Minibinder design against a RelE/StbE family toxin

The target was an addiction module toxin of the RelE/StbE family from Enterobacterales, or possibly one domain of it. The site spanned two helical stretches and the strand near its N-terminus.

Target sequence: MRIEWSREAQEELWSIIDYIDERNPQAARRLHREIEAVVLSLPLNPLMHRLGRVDNTREIVVHPNYLIVYRIIGHIEVLSVIHAKREYP

Starting binder, 94 residues: SKEEIIKRLKELAKKSGGKNNHKAGVYEEDGKLTILFLRGNRLREFHSPEFFIFLADEERLKALAEALKELDSEKAKEVLKLAEERIEEIERAR

In silico complex, binder last:
């Protein structure tokens, strides 16, 4: 099962990592690696994670306080990478 | 070495004047490839080449492919093939 990143999700990931790296490069590296691990694991268990706040989406909680929002549309599409305190949609 | 790759990436960024300087380096340690990516003056590390390949745009993938050609290992050849396939996929979608 293929993984596709929306442009919005890509930009959000880079922005989050850039922001953290300015303050704590080690924390930025840890978050980046954790996001890599959870996203690459999705094809094994794509329905394992809780339902998102938007119809037809699911959420992955990434330590410490980030969410990866994705959907399954014949393949996996990563829609957003957001801070968990952020109100969404 | 990692430090030599970082130095080379920073030199290439200065040479290009900082504009559109999406540069990549790669090194292998303990049988694992690590991708180093310089965005502006910021260094990023990717420890899963597959993740980088899915995330990166065409320019970054081409930079990775060039860096992988400098490595003489079976892992690097496998990852180069994946990067080239992804580049072709992106070009078809345009």

All structures, and all judgements of whether an edit strengthened, weakened or preserved binding, were computed rather than measured. Each variant was made from, and compared with, the parent sequence, meaning the best design up to that point. Edits always refer to binder residues.

1. Phe46Tyr was predicted to render the binder less potent at binding the target than the parent sequence. It added a hydroxyl to a ring in the third strand. Neither design could be placed reliably on the target, so contacts offered no explanation.

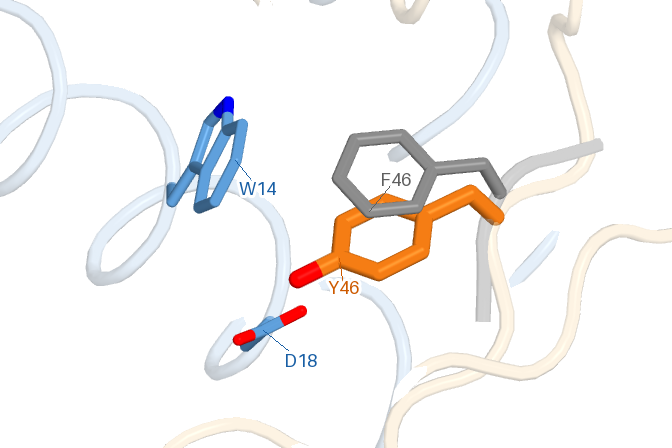
Phe46Tyr near target Trp14 and Asp18, with the old binder laid onto the new pose (old side chain gray, new one orange, target residues blue). Here and below, any dashes link polar atoms that lie close in one sampled model; the text counts only contacts that most of the models share.

2. Introduced into the binder, Phe37Met+Arg39Phe+Phe54Met+Leu55Glu gave a lower predicted affinity. The edits removed a ring and a positive charge from the second strand, and traded another ring for a flexible chain and added an acid in the second helix. Docking remained uncertain, leaving the cause unknown.

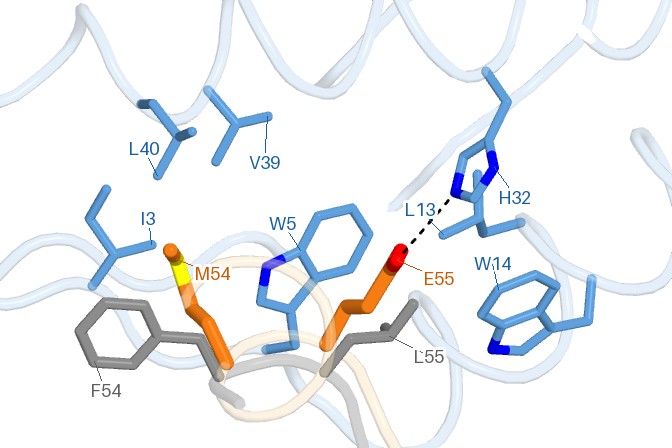
Leu55Glu and Phe54Met with target residues including Ile3, Trp5, Leu13 and Trp14.

3. The Arg60Glu variant was expected to bind about as strongly as the parent sequence. The reversed charge, in the third helix, formed no lasting contact with the target, and the starting sequence was kept.

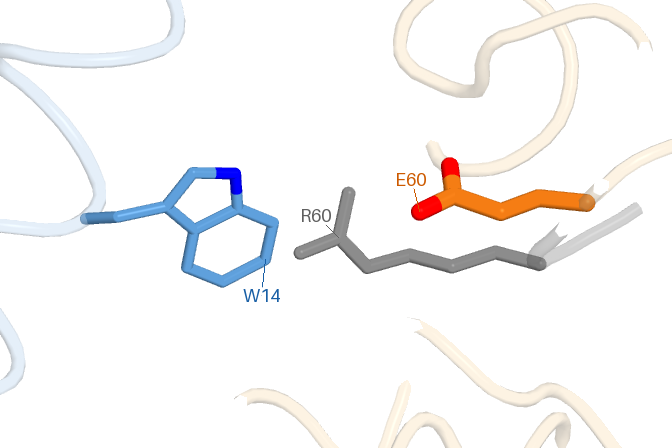
Arg60Glu with target Trp14.

4. His47Tyr+Phe54Ala produced a tighter predicted binder and became the parent sequence. A credible binding pose now emerged. Tyr47, in a loop, lay against target Arg33 and hydrogen-bonded through the backbone to target Glu36. Ala54, in the second helix, only grazed target Ile3 and Trp5. The larger ring may have added useful surface, or the smaller alanine may have relieved crowding.

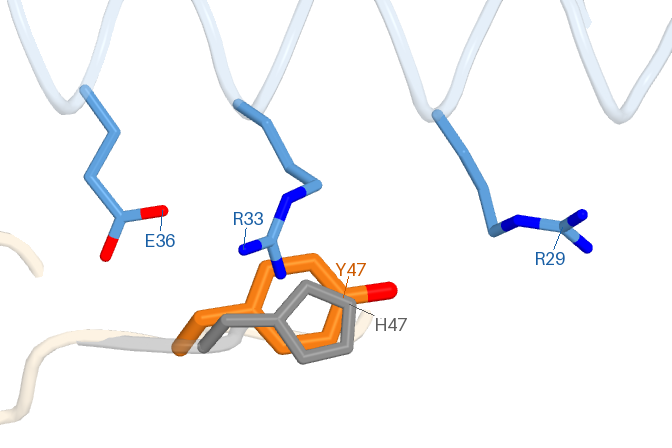
His47Tyr with target Arg29, Arg33 and Glu36.

5. For Arg39Ala+Arg44Val+Tyr47His+Ala54Trp, computed affinity declined steeply, and the pose became unreliable. Both strand arginines had rested on target Trp14 and formed salt bridges to target Asp18, with Arg44 also reaching target Asp21 and Ile17. Short, neutral side chains could not supply those charge pairs, though the loss of Tyr47 and the added bulk at 54 may also have mattered.

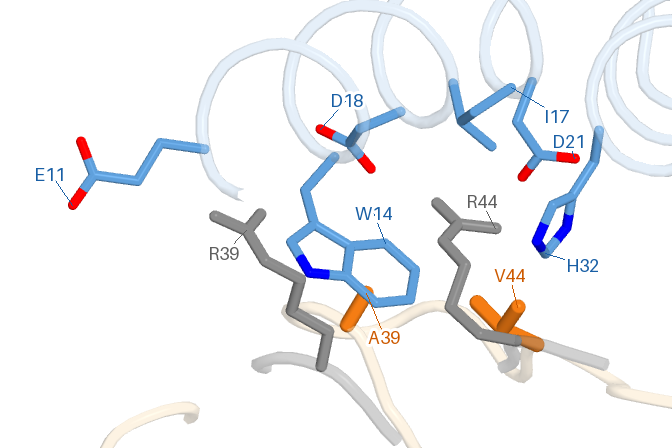
Arg44Val and Arg39Ala with target residues including Trp14, Ile17, Asp18 and Asp21.

6. In the modelled complex, Glu45Asp+Glu50Asp+Phe51Leu+Leu55Thr reduced affinity. No dependable pose remained. In the second helix, Phe51 had packed against target Trp5, Glu36, Val39 and Leu40, and Leu55 against target Trp5, Gln10, Leu13 and Trp14. Smaller side chains plausibly underfilled this largely hydrophobic surface. The two glutamates had offered only a backbone hydrogen bond to target His32 and a light touch on target Leu40.

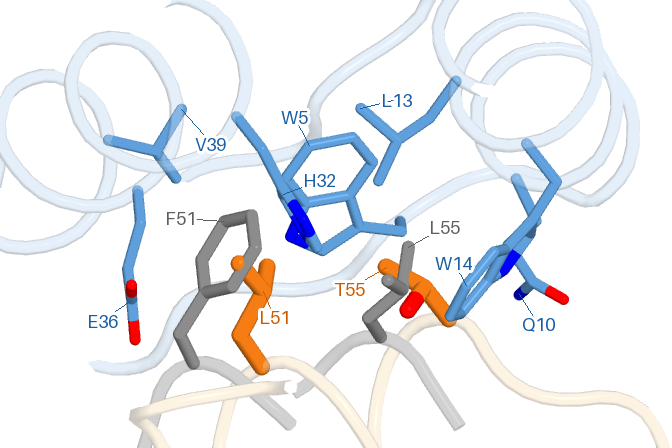
Phe51Leu and Leu55Thr with target residues including Trp5, Leu13, Trp14 and Val39.

7. Arg42His+Leu55Asp was predicted to make the binder less potent. Arg42, in the third strand, had formed salt bridges with target Asp21 and Glu22, which a shorter, mostly neutral histidine would struggle to keep. Asp55 put a charge where leucine had met the target's hydrophobic residues. Either could explain why the variant no longer docked convincingly.

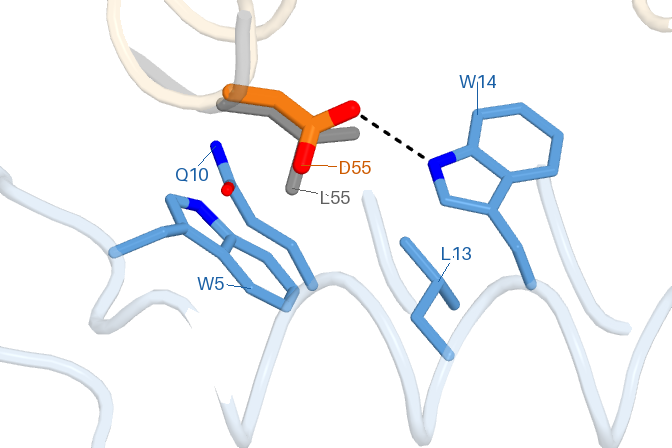
Leu55Asp with target Trp5, Gln10, Leu13 and Trp14.

8. Glu50Arg improved the computed affinity and was carried forward. Both the old and new side chains, in the second helix, merely brushed target Leu40, while binder Phe37 lost its packing on target Trp14. The contacts did not account for the gain.

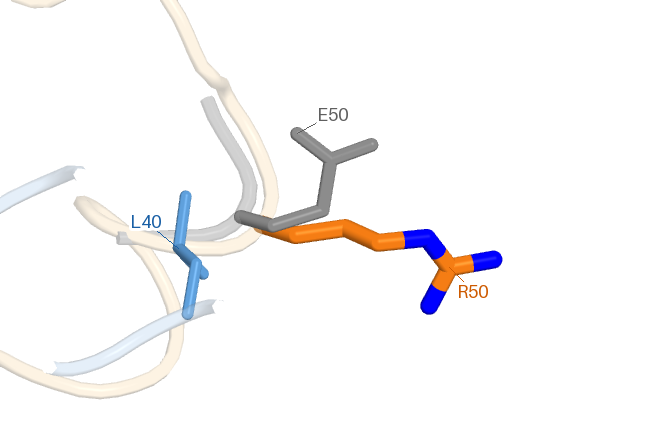
Glu50Arg with target Leu40.

9. The His22Glu+Leu55Phe+Asp57Asn+Arg60Tyr variant was predicted to bind far more strongly and became the parent sequence. Phe55 kept leucine's contacts with target Trp5, Gln10, Leu13 and Trp14, including the backbone hydrogen bond to Gln10, but offered a broader ring. Tyr60 packed on and hydrogen-bonded to target Trp14, which arginine had only skimmed. Binder Glu22 stayed off the interface, and Asn57 still just brushed target Gln10. Elsewhere, Phe37 regained target Trp14, Arg44 packed on target Asp18 and Glu45 made a backbone hydrogen bond to target His32, while Arg39 lost its bridge to target Asp18. The two new rings were the likeliest contributors, though neither was tested alone.

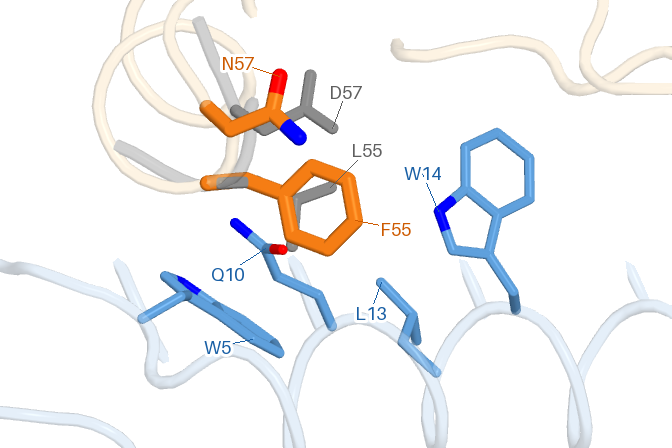
Leu55Phe and Asp57Asn with target Trp5, Gln10, Leu13 and Trp14.

10. Tyr47His yielded a much looser predicted binder. Tyrosine had lain across target His32, Arg33 and Glu36, whereas histidine was modelled against target Asp18 and Glu22, on the other helical stretch. Arg42 lost its salt bridge to target Glu22, and Glu45 its backbone bond to target His32. This single edit suggested that the larger ring helped hold the loop and adjoining strand in register.

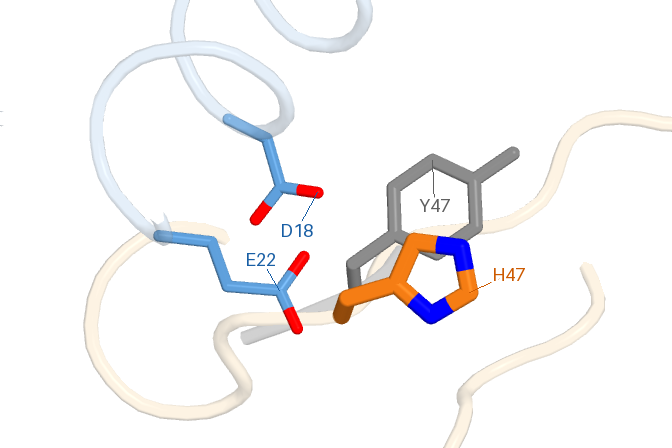
Tyr47His with target Asp18 and Glu22, the old binder laid onto the new pose.

11. For Arg39Glu+Phe51Ile+Ala54Pro+Ala56Met, computed affinity fell sharply, and the binder shifted on the target. Position 39 exchanged target Glu11 and Trp14 for a salt bridge to target Arg2. Ile51 met target Leu13 and Trp14 instead of the broad pocket that phenylalanine had filled. Pro54 moved from target Ile3 to Glu36, and Met56, in a loop, held no contact. Arg44 and Tyr47 also lost packing. Charge reversal, a smaller anchor and a helix-distorting proline were all possible causes.

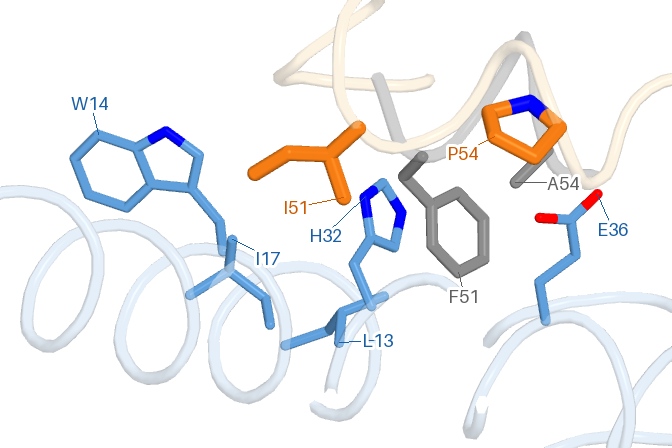
Phe51Ile and Ala54Pro with target Leu13, Trp14, Ile17, His32 and Glu36, the old binder laid onto the new pose.

12. In the modelled complex, Phe37Trp+Arg39Gln+Glu45Lys+Tyr60Phe greatly reduced affinity. Trp37 still packed on target Trp14, but neutral Gln39 lost the salt bridge to target Glu11. Lys45 lost the backbone bond to target His32, and Phe60, lacking the hydroxyl, no longer held target Trp14. Tyr47 gained target Arg29, but Arg42 and Arg44 shed contacts. Hydrophobic packing apparently could not make up for the missing polar links.

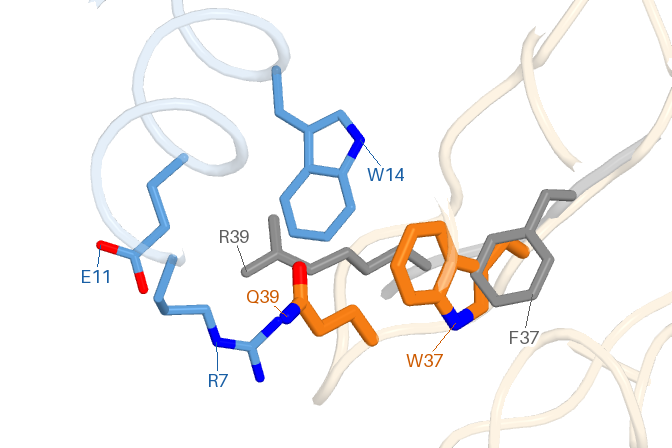
Arg39Gln and Phe37Trp with target Arg7, Glu11 and Trp14.

13. Phe46Gln+Arg50Val+Phe51Asn+Phe55Glu was predicted to leave the binder far less potent. No trustworthy pose was found. Phe46 had packed against target Trp14 and His32, while Phe51 and Phe55 had covered the hydrophobic surface around target Trp5 and Leu13. Making all three polar probably dismantled the core of the interface, although Arg50 was lost as well.

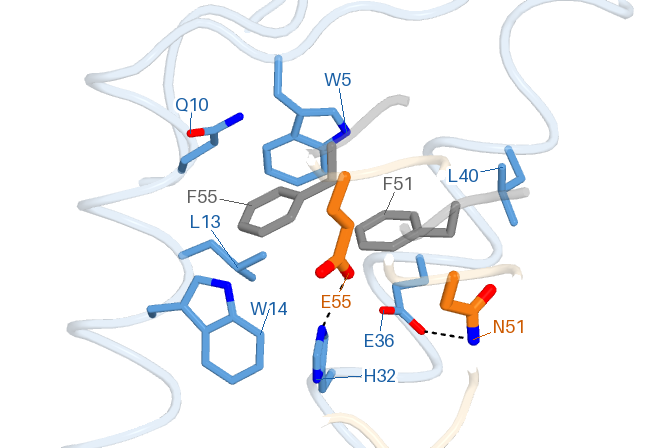
Phe51Asn and Phe55Glu with target residues including Trp5, Leu13, Trp14 and Leu40.

14. Introduced together, Arg42Lys+Tyr47His+Arg50Glu+Phe55Pro severely compromised the predicted affinity, and docking again became uncertain. Two of the edits, at 47 and 50, undid changes already shown to help individually. Proline removed the ring that had lain on target Trp5, Leu13 and Trp14, and may have bent the helix. The effect of lysine on the bridge to target Glu22 could not be separated out.

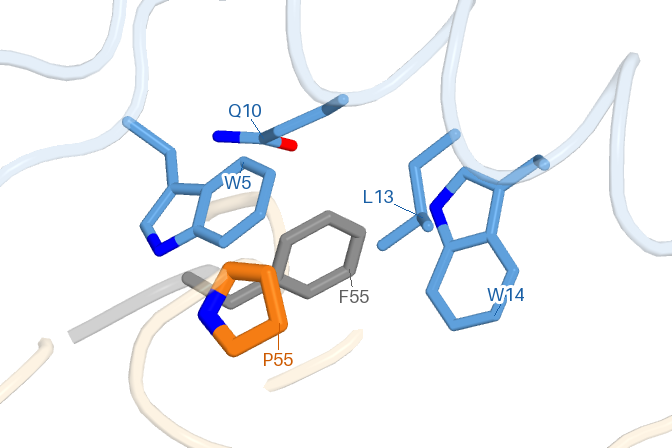
Phe55Pro with target Trp5, Gln10, Leu13 and Trp14.

15. The Phe51Tyr variant was expected to bind far less strongly. One added hydroxyl was enough to lose the well-defined pose. Phenylalanine had nestled among target Trp5, Leu13, Ile35, Glu36, Val39 and Leu40, and this mostly nonpolar pocket probably offered the hydroxyl neither room nor a good hydrogen-bond partner.

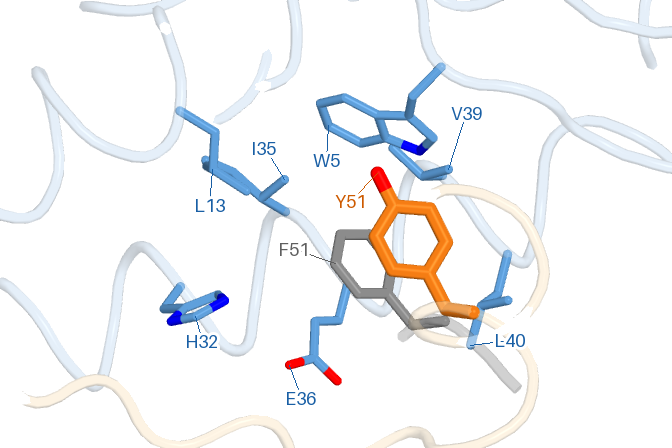
Phe51Tyr laid onto the earlier design's pose, with target residues including Trp5, Leu13, Ile35, Val39 and Leu40.

16. Asn21Ile gave a tighter predicted binder and was kept. This loop position made no persistent target contact with either side chain, so the interface did not explain the gain. An effect on the binder's own fold was possible.

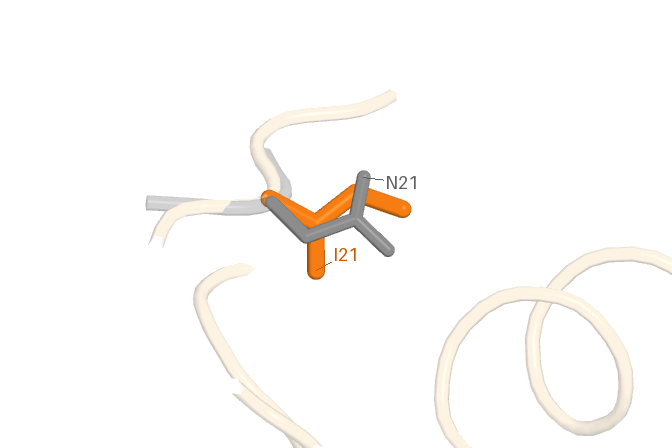
Asn21Ile, with no target residue close enough to be drawn.

The best design carried Asn21Ile+His22Glu+His47Tyr+Glu50Arg+Phe54Ala+Leu55Phe+Asp57Asn+Arg60Tyr. It was predicted to bind far better than the starting binder, with a confidently modelled interface.

Final sequence: SKEEIIKRLKELAKKSGGKNIEKAGVYEEDGKLTILFLRGNRLREFYSPRFFIAFANEEYLKALAEALKELDSEKAKEVLKLAEERIEEIERAR

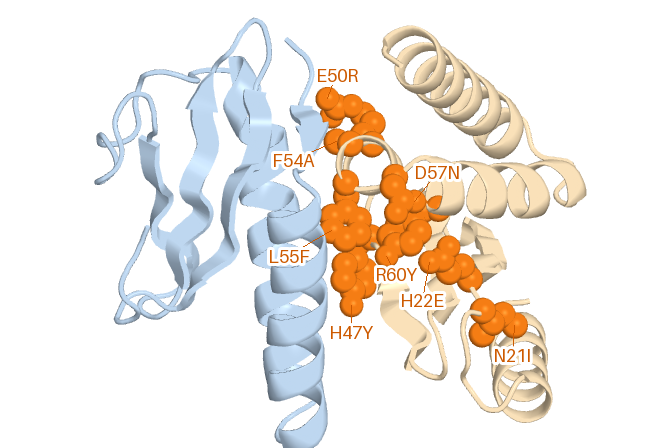
The whole final complex, with the target pale blue, the binder pale orange and side chains that differ from the start as orange spheres.

The predictions favored a binder with an aromatic core and a positively charged flank. Phe51 filled the pocket lined by target Trp5, Leu13, Ile35, Val39 and Leu40, with Phe55 alongside it and a small Ala54 against target Ile3. Phe37, Phe46 and Tyr60 gathered around target Trp14, the tyrosine adding a hydrogen bond. Tyr47 covered target His32, Arg33 and Glu36, supported by backbone hydrogen bonds from positions 45, 47 and 48. Arginines at 39, 42 and 44 paired with the target's acidic Glu11, Asp18, Asp21 and Glu22. Away from the main contacts, Arg50 and Ile21 were favored for reasons that remained unclear, while binder Arg86 sat near target Arg2, a possible repulsion that went untested.

The clearest things to avoid, each from a single edit, were tyrosine at 51 and histidine at 47. Tyrosine at 46 was also disfavored, though only tested in the starting binder. Combined edits argued more tentatively against smaller, polar or charged residues at 51 and 55, proline in the second helix, and replacing the three strand arginines.